# Editing a nanobody against a VRR-NUC domain-containing protein

The surface this nanobody covered on its target, a VRR-NUC domain-containing protein, ran from the end of a helix across to a loop near the C-terminus, mixing hydrophobic side chains with acidic ones. All structures and binding outcomes here were computed, not measured.

Target: MREQQIQNDIRVAVSQDHCRIFRANVGKVMMKNGRWFDTGFPPGYPDLHGYKISNGKMFYIEVKTPTGRPRPDQIQFHNQLMCDGIIHGIARSPEDALKIIDEELVGYGFK

Starting nanobody: QVQLQESGGGLVQPGGSLRLSCAASGTDFTKYYSGWYRQAPGKERELVASINMDGTTSYAESVEGRFTISRDNVKNTLYLQMNSLKPEDTAMYYCRDSSEPSWGQGTQVTVSS

In silico complex, binder last:
């Protein structure tokens, strides 16, 4: 339903699939002392990333609701991952994320 | 260790066709994301076409509808069928799978009137 709930469900499922997975905070965030902190990730960086423990391969997961579409900056990042052959895709469910990671798909859900 | 060898390039007139081949040893194209890349002088290498393990293909916008990537699992060979060639398709063409960190020699495609 909500994108953040989908994201949390994906993190749980992927963590149980012999992976390490992390949430990326993109852009600037307000620290507890009131200062802004630039996280250093470029625009369009996917919501989640990690690696498969079995072989060390990185993956990137862009999380969307069932009707959500990638933004232009997310498409730009995706195009670079396609060129580099990096496991990634759009996940709208834990099943999508597991499919991307387990089958090592490149560009799943884009176009 | 993975070894890839590109072939099938050449000189062709605009509107012509070529079929590139990539023979592989030490890898299995059915197990890895694979693709064709090209690099023109003074430009960055770009992905032209790719194929996932599940057979799903993807193409650069500039070649969609004109190029077709395919593979022969028996011969462990990746192909790029290039139709309706244009001068801007002139480049060195490379194959690669996701398990290979380095590039081969490539095969030159030159489209000239």
């Amino acid at each position: 339903m909500r994108e953040q709930q989908i994201q949390n469900d994906i993190r749980v499922a992927v963590s149980q699939d012999h992976c390490r997975i992390f949430r990326a905070n993109v852009g600037k965030v307000m620290m507890k002392n009131g200062r802004w902190f630039d996280t250093g990730f470029p625009p369009g960086y996917p919501d989640l990333h990690g690696y498969k423990i079995s072989n060390g391969k990185m993956f990137y997961i862009e999380v969307k609701t069932p009707t959500g579409r990638p933004r232009p900056d997310q498409i730009q990042f995706h195009n670079q991952l396609m060129c580099d052959g990096i496991i990634h895709g759009i996940a709208r469910s834990p099943e999508d994320a597991l499919k991307i990671i387990d089958e090592e798909l490149v560009g799943y859900g884009f176009k | 260790q993975v070894q890839l060898q590109e072939s099938g390039g050449g000189l062709v007139q605009p509107g012509g066709s070529l079929r590139l081949s990539c023979a592989a040893s030490g890898t299995d194209f059915t197990k890895y994301y694979s693709g064709w890349y090209r690099q023109a002088p003074g430009k960055e290498r770009e992905l032209v076409a790719s194929i996932n393990m599940d057979g799903t293909t993807s193409y650069a916008e500039s070649v969609e509808g004109r190029f077709t990537i395919s593979r022969d699992n028996v011969k462990n060979t990746l192909y790029l069928q290039m139709n309706s060639l244009k001068p801007e398709d002139t480049a060195m063409y490379y194959c690669r799978d996701s398990s290979e960190p380095s590039w081969g020699q490539g095969t030159q495609v030159t489209v000239s009137s």

Numbering is sequential along each chain and follows no antibody scheme. Each candidate was made from the best design so far, the template, and compared with it.

## Y33F

For Y33F, predicted binding was lower. The binder's Tyr33, in CDR1, had packed against the target's Met82, Gly85 and Val106 and hydrogen-bonded to the Met82 backbone. The candidate could not be placed reliably. Phenylalanine keeps the ring but lacks the hydroxyl, so that bond probably mattered.

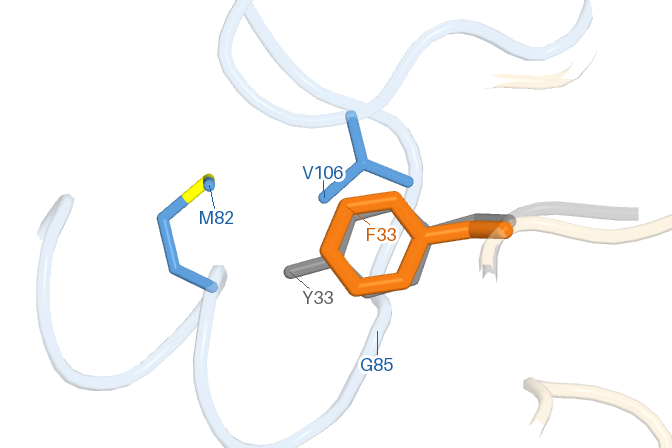
Y33F beside the target's Met82, Gly85 and Val106, with the old side chain gray, the new one orange and target residues blue. Only one of the repeated predictions is pictured each time, with dashes for its possible hydrogen bonds; some don't hold up in repeat predictions, and the text doesn't count them.

## R96W

R96W was likely to be very detrimental to binding. Arg96, in CDR3, had only grazed the target's Asp84, and tryptophan left no dependable pose. So light a contact explains little, though losing a positive charge near an aspartate may have contributed.

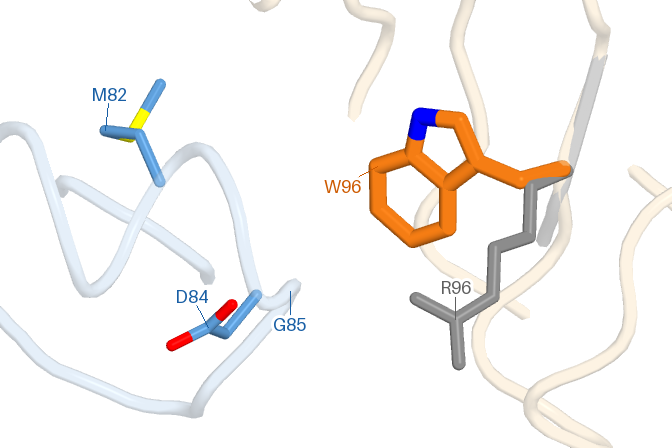
R96W laid onto the template's pose, near the target's Met82, Asp84 and Gly85.

## S50D+N52M

S50D+N52M greatly weakened the modelled interaction. In CDR2, Ser50 had brushed the target's Met82, while Asn52 packed on Leu105 and hydrogen-bonded to the Val106 backbone. No clear binding mode remained. Methionine lacks the amide, and aspartate brings charge near a hydrophobic residue; either could have been responsible.

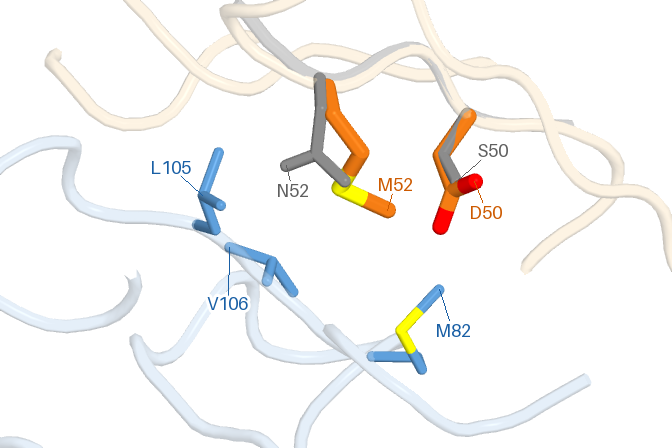
S50D+N52M overlaid on the template's pose, with the target's Met82, Leu105 and Val106.

## M53F

M53F seemed to diminish predicted affinity sharply. Met53 of CDR2 had lain against the target's Glu103, Glu104 and Leu105, and the candidate found no convincing position. A broad, rigid ring may fit poorly where a flexible chain could adapt.

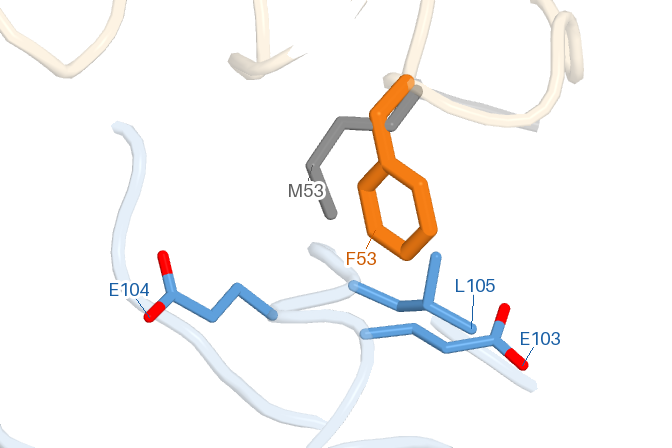
M53F on the template's pose, beside the target's Glu103, Glu104 and Leu105.

## Y33F+S98G

Computed binding by Y33F+S98G trailed the template's badly. Tyr33 again lost the hydroxyl that reached the target's Met82, and CDR3's Ser98, barely in contact with Gly85, became glycine. The pose was uncertain. The drop exceeded that for Y33F alone, perhaps because glycine loosened CDR3.

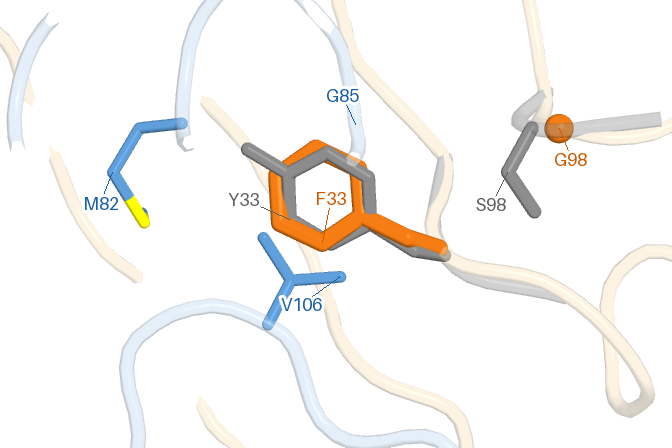
Y33F+S98G laid onto the template's pose, with the target's Met82, Gly85 and Val106.

## M53I+R96T

Against the template, M53I+R96T was predicted to be far worse. Shorter, beta-branched residues replaced Met53, along the target's Glu103 to Leu105, and Arg96, near Asp84. With no trustworthy pose and neither edit tried alone, the cost could not be divided.

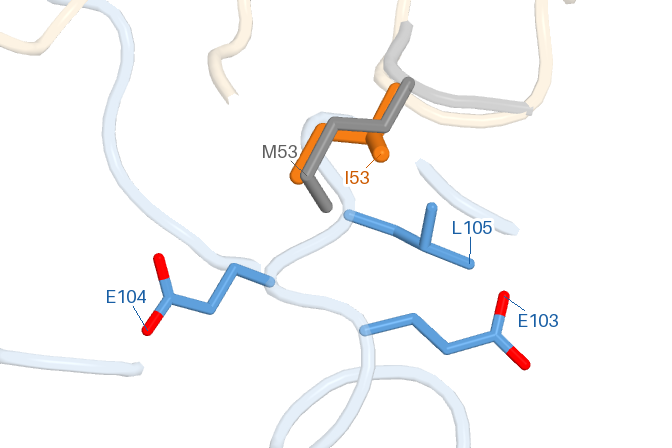
The M53I edit on the template's pose, beside the target's Glu103, Glu104 and Leu105.

## M53P+S58H

For M53P+S58H, predicted binding was higher. Pro53 touched the target's Glu103 to Leu105 more lightly than methionine had, while His58, also in CDR2, packed on Met82, which serine had only skimmed. Proline may have stiffened the loop, and histidine offered more surface, but neither was tested separately. This became the template.

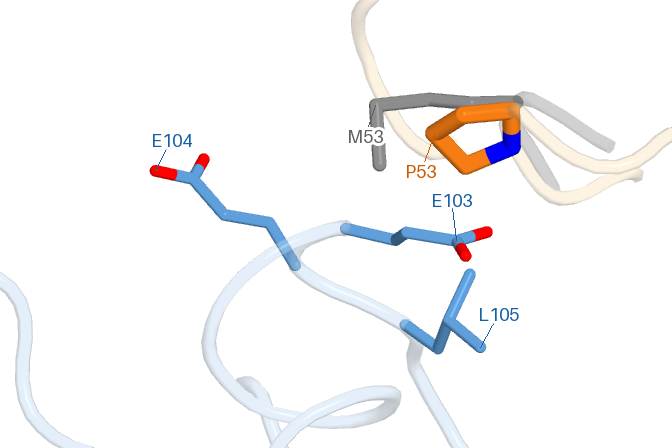
The M53P edit beside the target's Glu103, Glu104 and Leu105.

## Y33I+D54L

Y33I+D54L was expected to harm binding severely. Isoleucine removed Tyr33's ring and its means of bonding to the target's Met82. In CDR2, Asp54 had packed on Leu105, close to the like-charged Glu103. Leucine might have relieved that repulsion, but the pair gave no reliable pose.

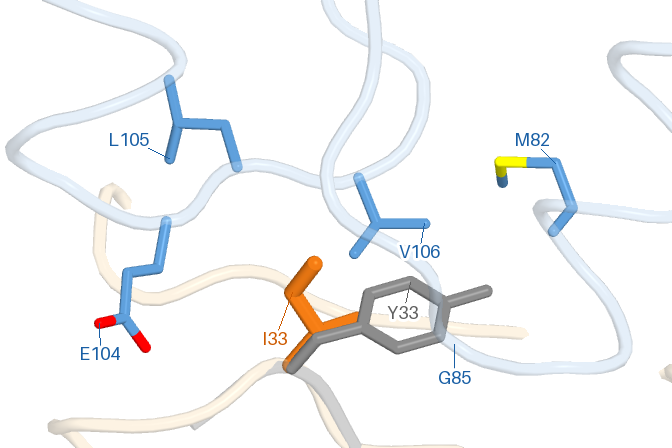
The Y33I edit on the template's pose, among the target's Met82, Gly85 and Glu104 to Val106.

## Y33I

Y33I alone greatly weakened the predicted interaction. Tyrosine's contacts with the target's Met82, Gly85 and Val106 gave way to an unresolved binding mode. This edit was enough to explain the preceding result, suggesting that hydrophobicity could not substitute for a ring and hydroxyl.

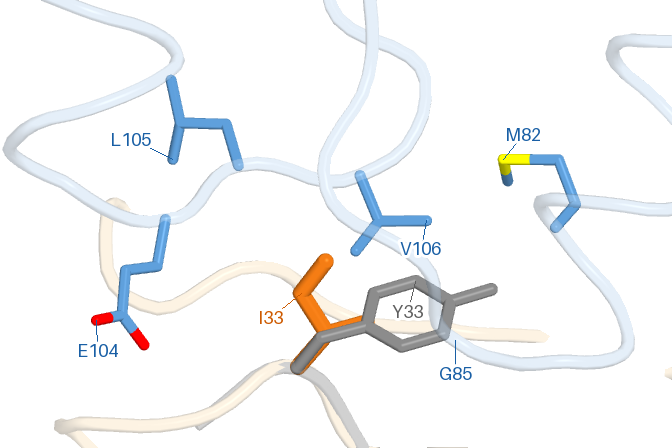
Y33I overlaid on the template's pose, with the target's Met82, Gly85 and Glu104 to Val106.

## D54Y

D54Y appeared to cut modelled affinity steeply, and the candidate could not be positioned with confidence. Removing Asp54's charge near the target's Glu103 should have helped, so the contacts do not explain this. The ring may have been too bulky beside Leu105.

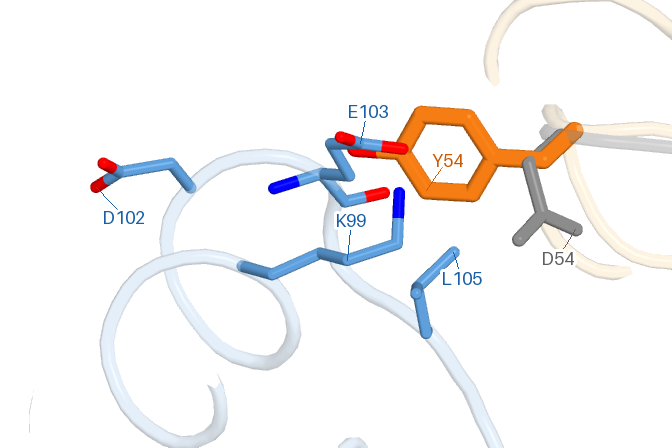
D54Y on the template's pose, near the target's Lys99, Asp102, Glu103 and Leu105.

## N52T

Predicted binding by N52T fell far short of the template's. Asn52 had packed on the target's Leu105 and Val106 and bonded to the latter's backbone; threonine gave no settled pose. Although polar, it is shorter and branched, and probably could not reproduce the amide's geometry.

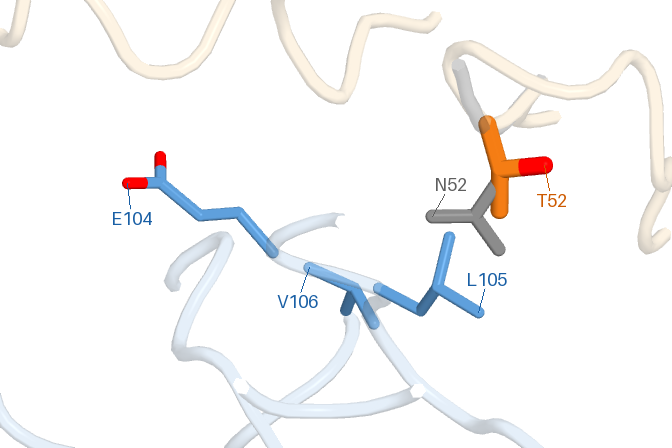
N52T laid onto the template's pose, beside the target's Glu104, Leu105 and Val106.

## S99N

Compared with the template, S99N was predicted to bind better. Ser99 in CDR3 had made no lasting contact, whereas Asn99 hydrogen-bonded to the target's Lys57, on a strand. The longer side chain, whose amide oxygen suits a lysine donor, plausibly bridged the gap. S99N joined M53P+S58H in the template.

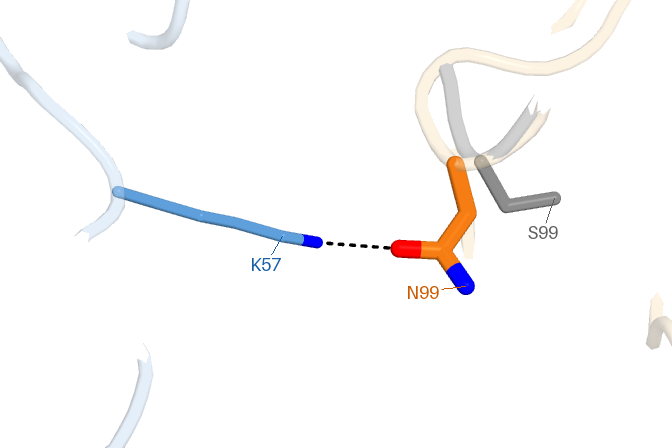
S99N beside the target's Lys57.

## Y32Q+Y33L

For Y32Q+Y33L, computed binding was much lower. In CDR1, Gln32 lost tyrosine's faint contacts with the target's Lys57 and Glu104. Leu33 kept Val106 but gave up Met82, Gly85 and the hydrogen bond. The binder's His58 gained packing on Gly107, apparently too little to compensate. The loss fitted the other Tyr33 replacements, though Y32Q may have shared in it.

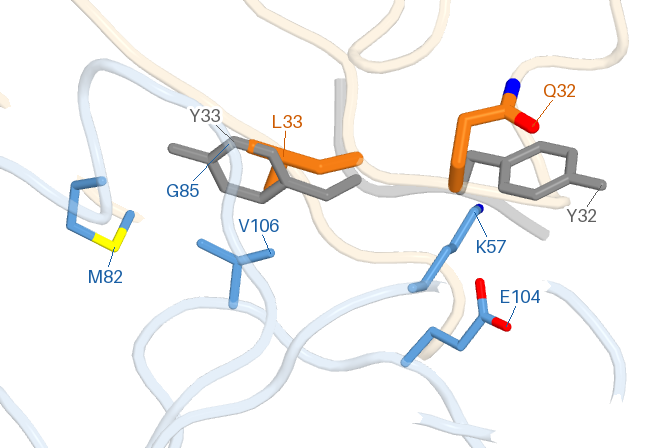
Y32Q+Y33L with the target's Lys57, Met82, Gly85, Glu104 and Val106.

## S98Y

S98Y was likely detrimental to binding. Where Ser98 had grazed the target's Gly85, Tyr98 packed on Asp84 and Gly85 and bonded to Lys57 through its own backbone. However, the binder's Asn99 lost its bond to that lysine. The new contacts may have cost a more useful one.

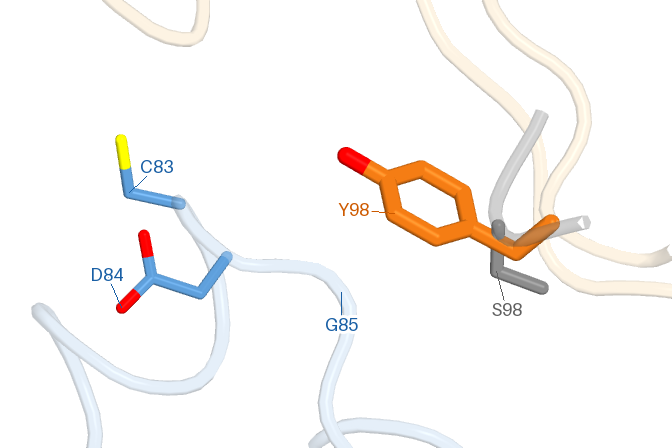
S98Y beside the target's Cys83, Asp84 and Gly85.

## P53L+H58F

P53L+H58F markedly weakened the modelled interaction. Pro53 had packed on the target's Leu105 in this template, but Leu53 merely brushed Glu103 and Glu104. Phe58 retained histidine's packing on Met82 and added Gly107. The bond from the binder's Asn99 to Lys57 also vanished, suggesting a wider shift that could not be pinned on either edit.

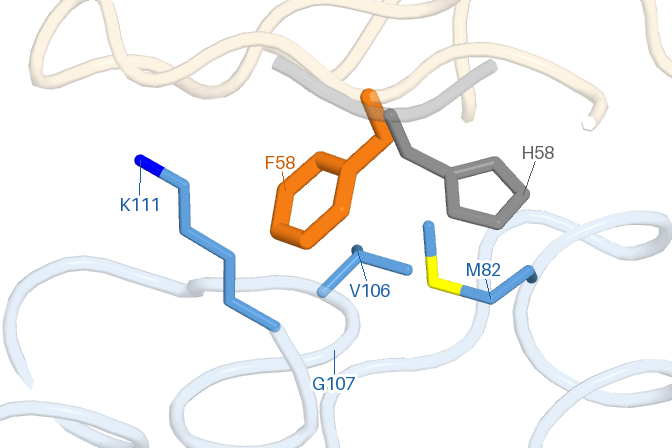
The H58F edit with the target's Met82, Val106, Gly107 and Lys111.

## P53S+D54Y

P53S+D54Y seemed to reduce predicted affinity drastically. Both original residues had rested on the target's Leu105, and their replacements yielded no credible pose. D54Y had been very costly by itself, so serine's own effect remained unknown.

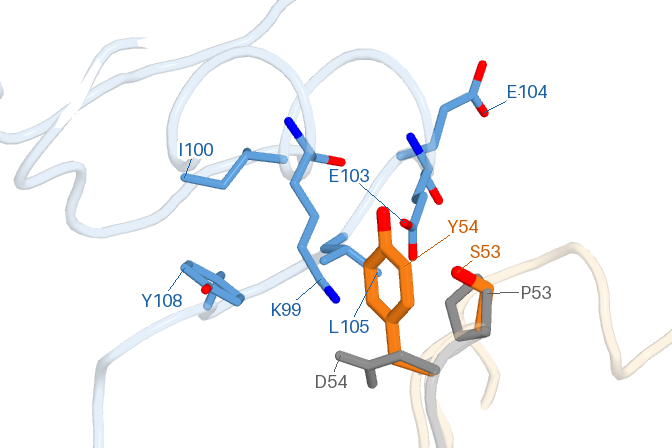
P53S+D54Y on the template's pose, near the target's Lys99, Ile100, Glu103 to Leu105 and Tyr108.

## N52G

Modelled binding by N52G lagged far behind the template's. Glycine removed the side chain that had met the target's Leu105 and Val106, and the placement became unreliable. As with threonine, loss of the amide's bond to the Val106 backbone was a likely cause.

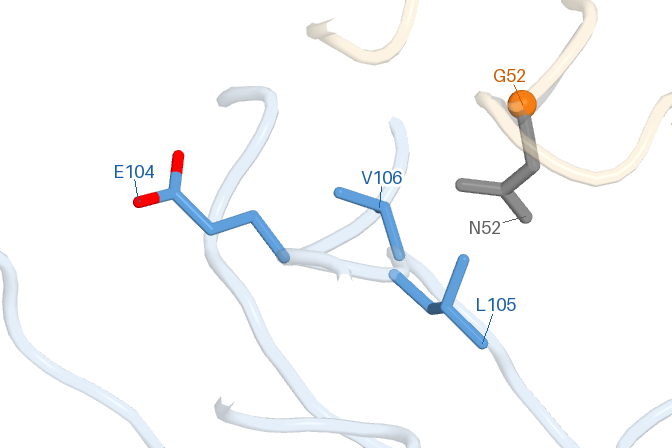
N52G overlaid on the template's pose, beside the target's Glu104, Leu105 and Val106.

## D54Y with Asn99 present

Against the template now carrying Asn99, D54Y was again predicted to be far worse. Replacing the aspartate beside the target's Glu103 and Leu105 once more left no secure pose, and the added bond to Lys57 did not rescue it.

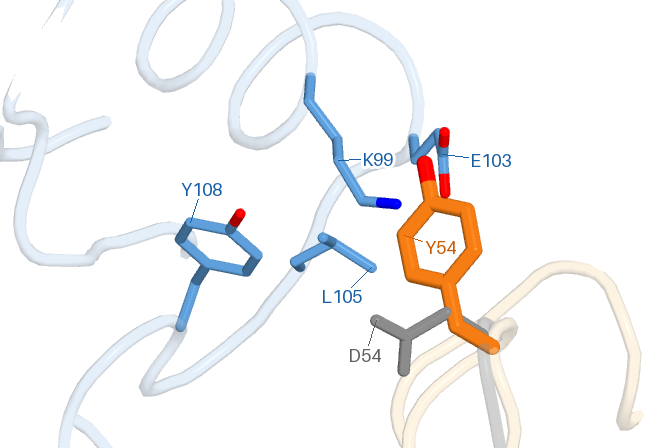
D54Y on the template's pose, near the target's Lys99, Glu103, Leu105 and Tyr108.

## The resulting design

The best design carried M53P+S58H+S99N. It was predicted to bind far better than the starting nanobody, with moderate confidence in the interface.

Final nanobody: QVQLQESGGGLVQPGGSLRLSCAASGTDFTKYYSGWYRQAPGKERELVASINPDGTTHYAESVEGRFTISRDNVKNTLYLQMNSLKPEDTAMYYCRDSNEPSWGQGTQVTVSS

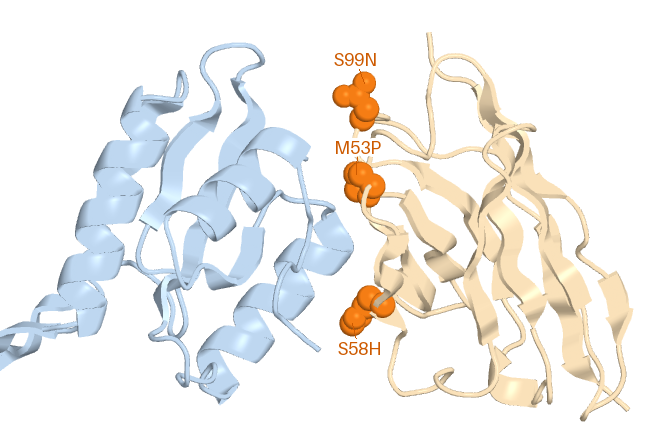
The final complex, with the target pale blue, the binder pale orange and side chains that differ from the start as orange spheres.

## What this target wants from a binder

The predictions favored side chains that both pack against the target and hydrogen-bond to its exposed backbone: tyrosine at binder position 33 for Met82, and asparagine at 52 for Val106. The framework's Tyr37, bonded to the target's Cys83 backbone, and Leu47, packed on Met82 and Cys83, also carried the interface but were never varied.

Around that core, the models preferred proline at 53 against the target's Leu105 together with histidine at 58 against Met82, and asparagine at 99 reaching Lys57. Asp54 was best left in place despite the nearby Glu103, although only leucine and tyrosine were tried there.

The predictions argued against replacing Tyr33 or Asn52, and against large aromatics at binder positions 53, 54, 96 and 98. Extra packing did not pay off in any candidate that lost an existing hydrogen bond.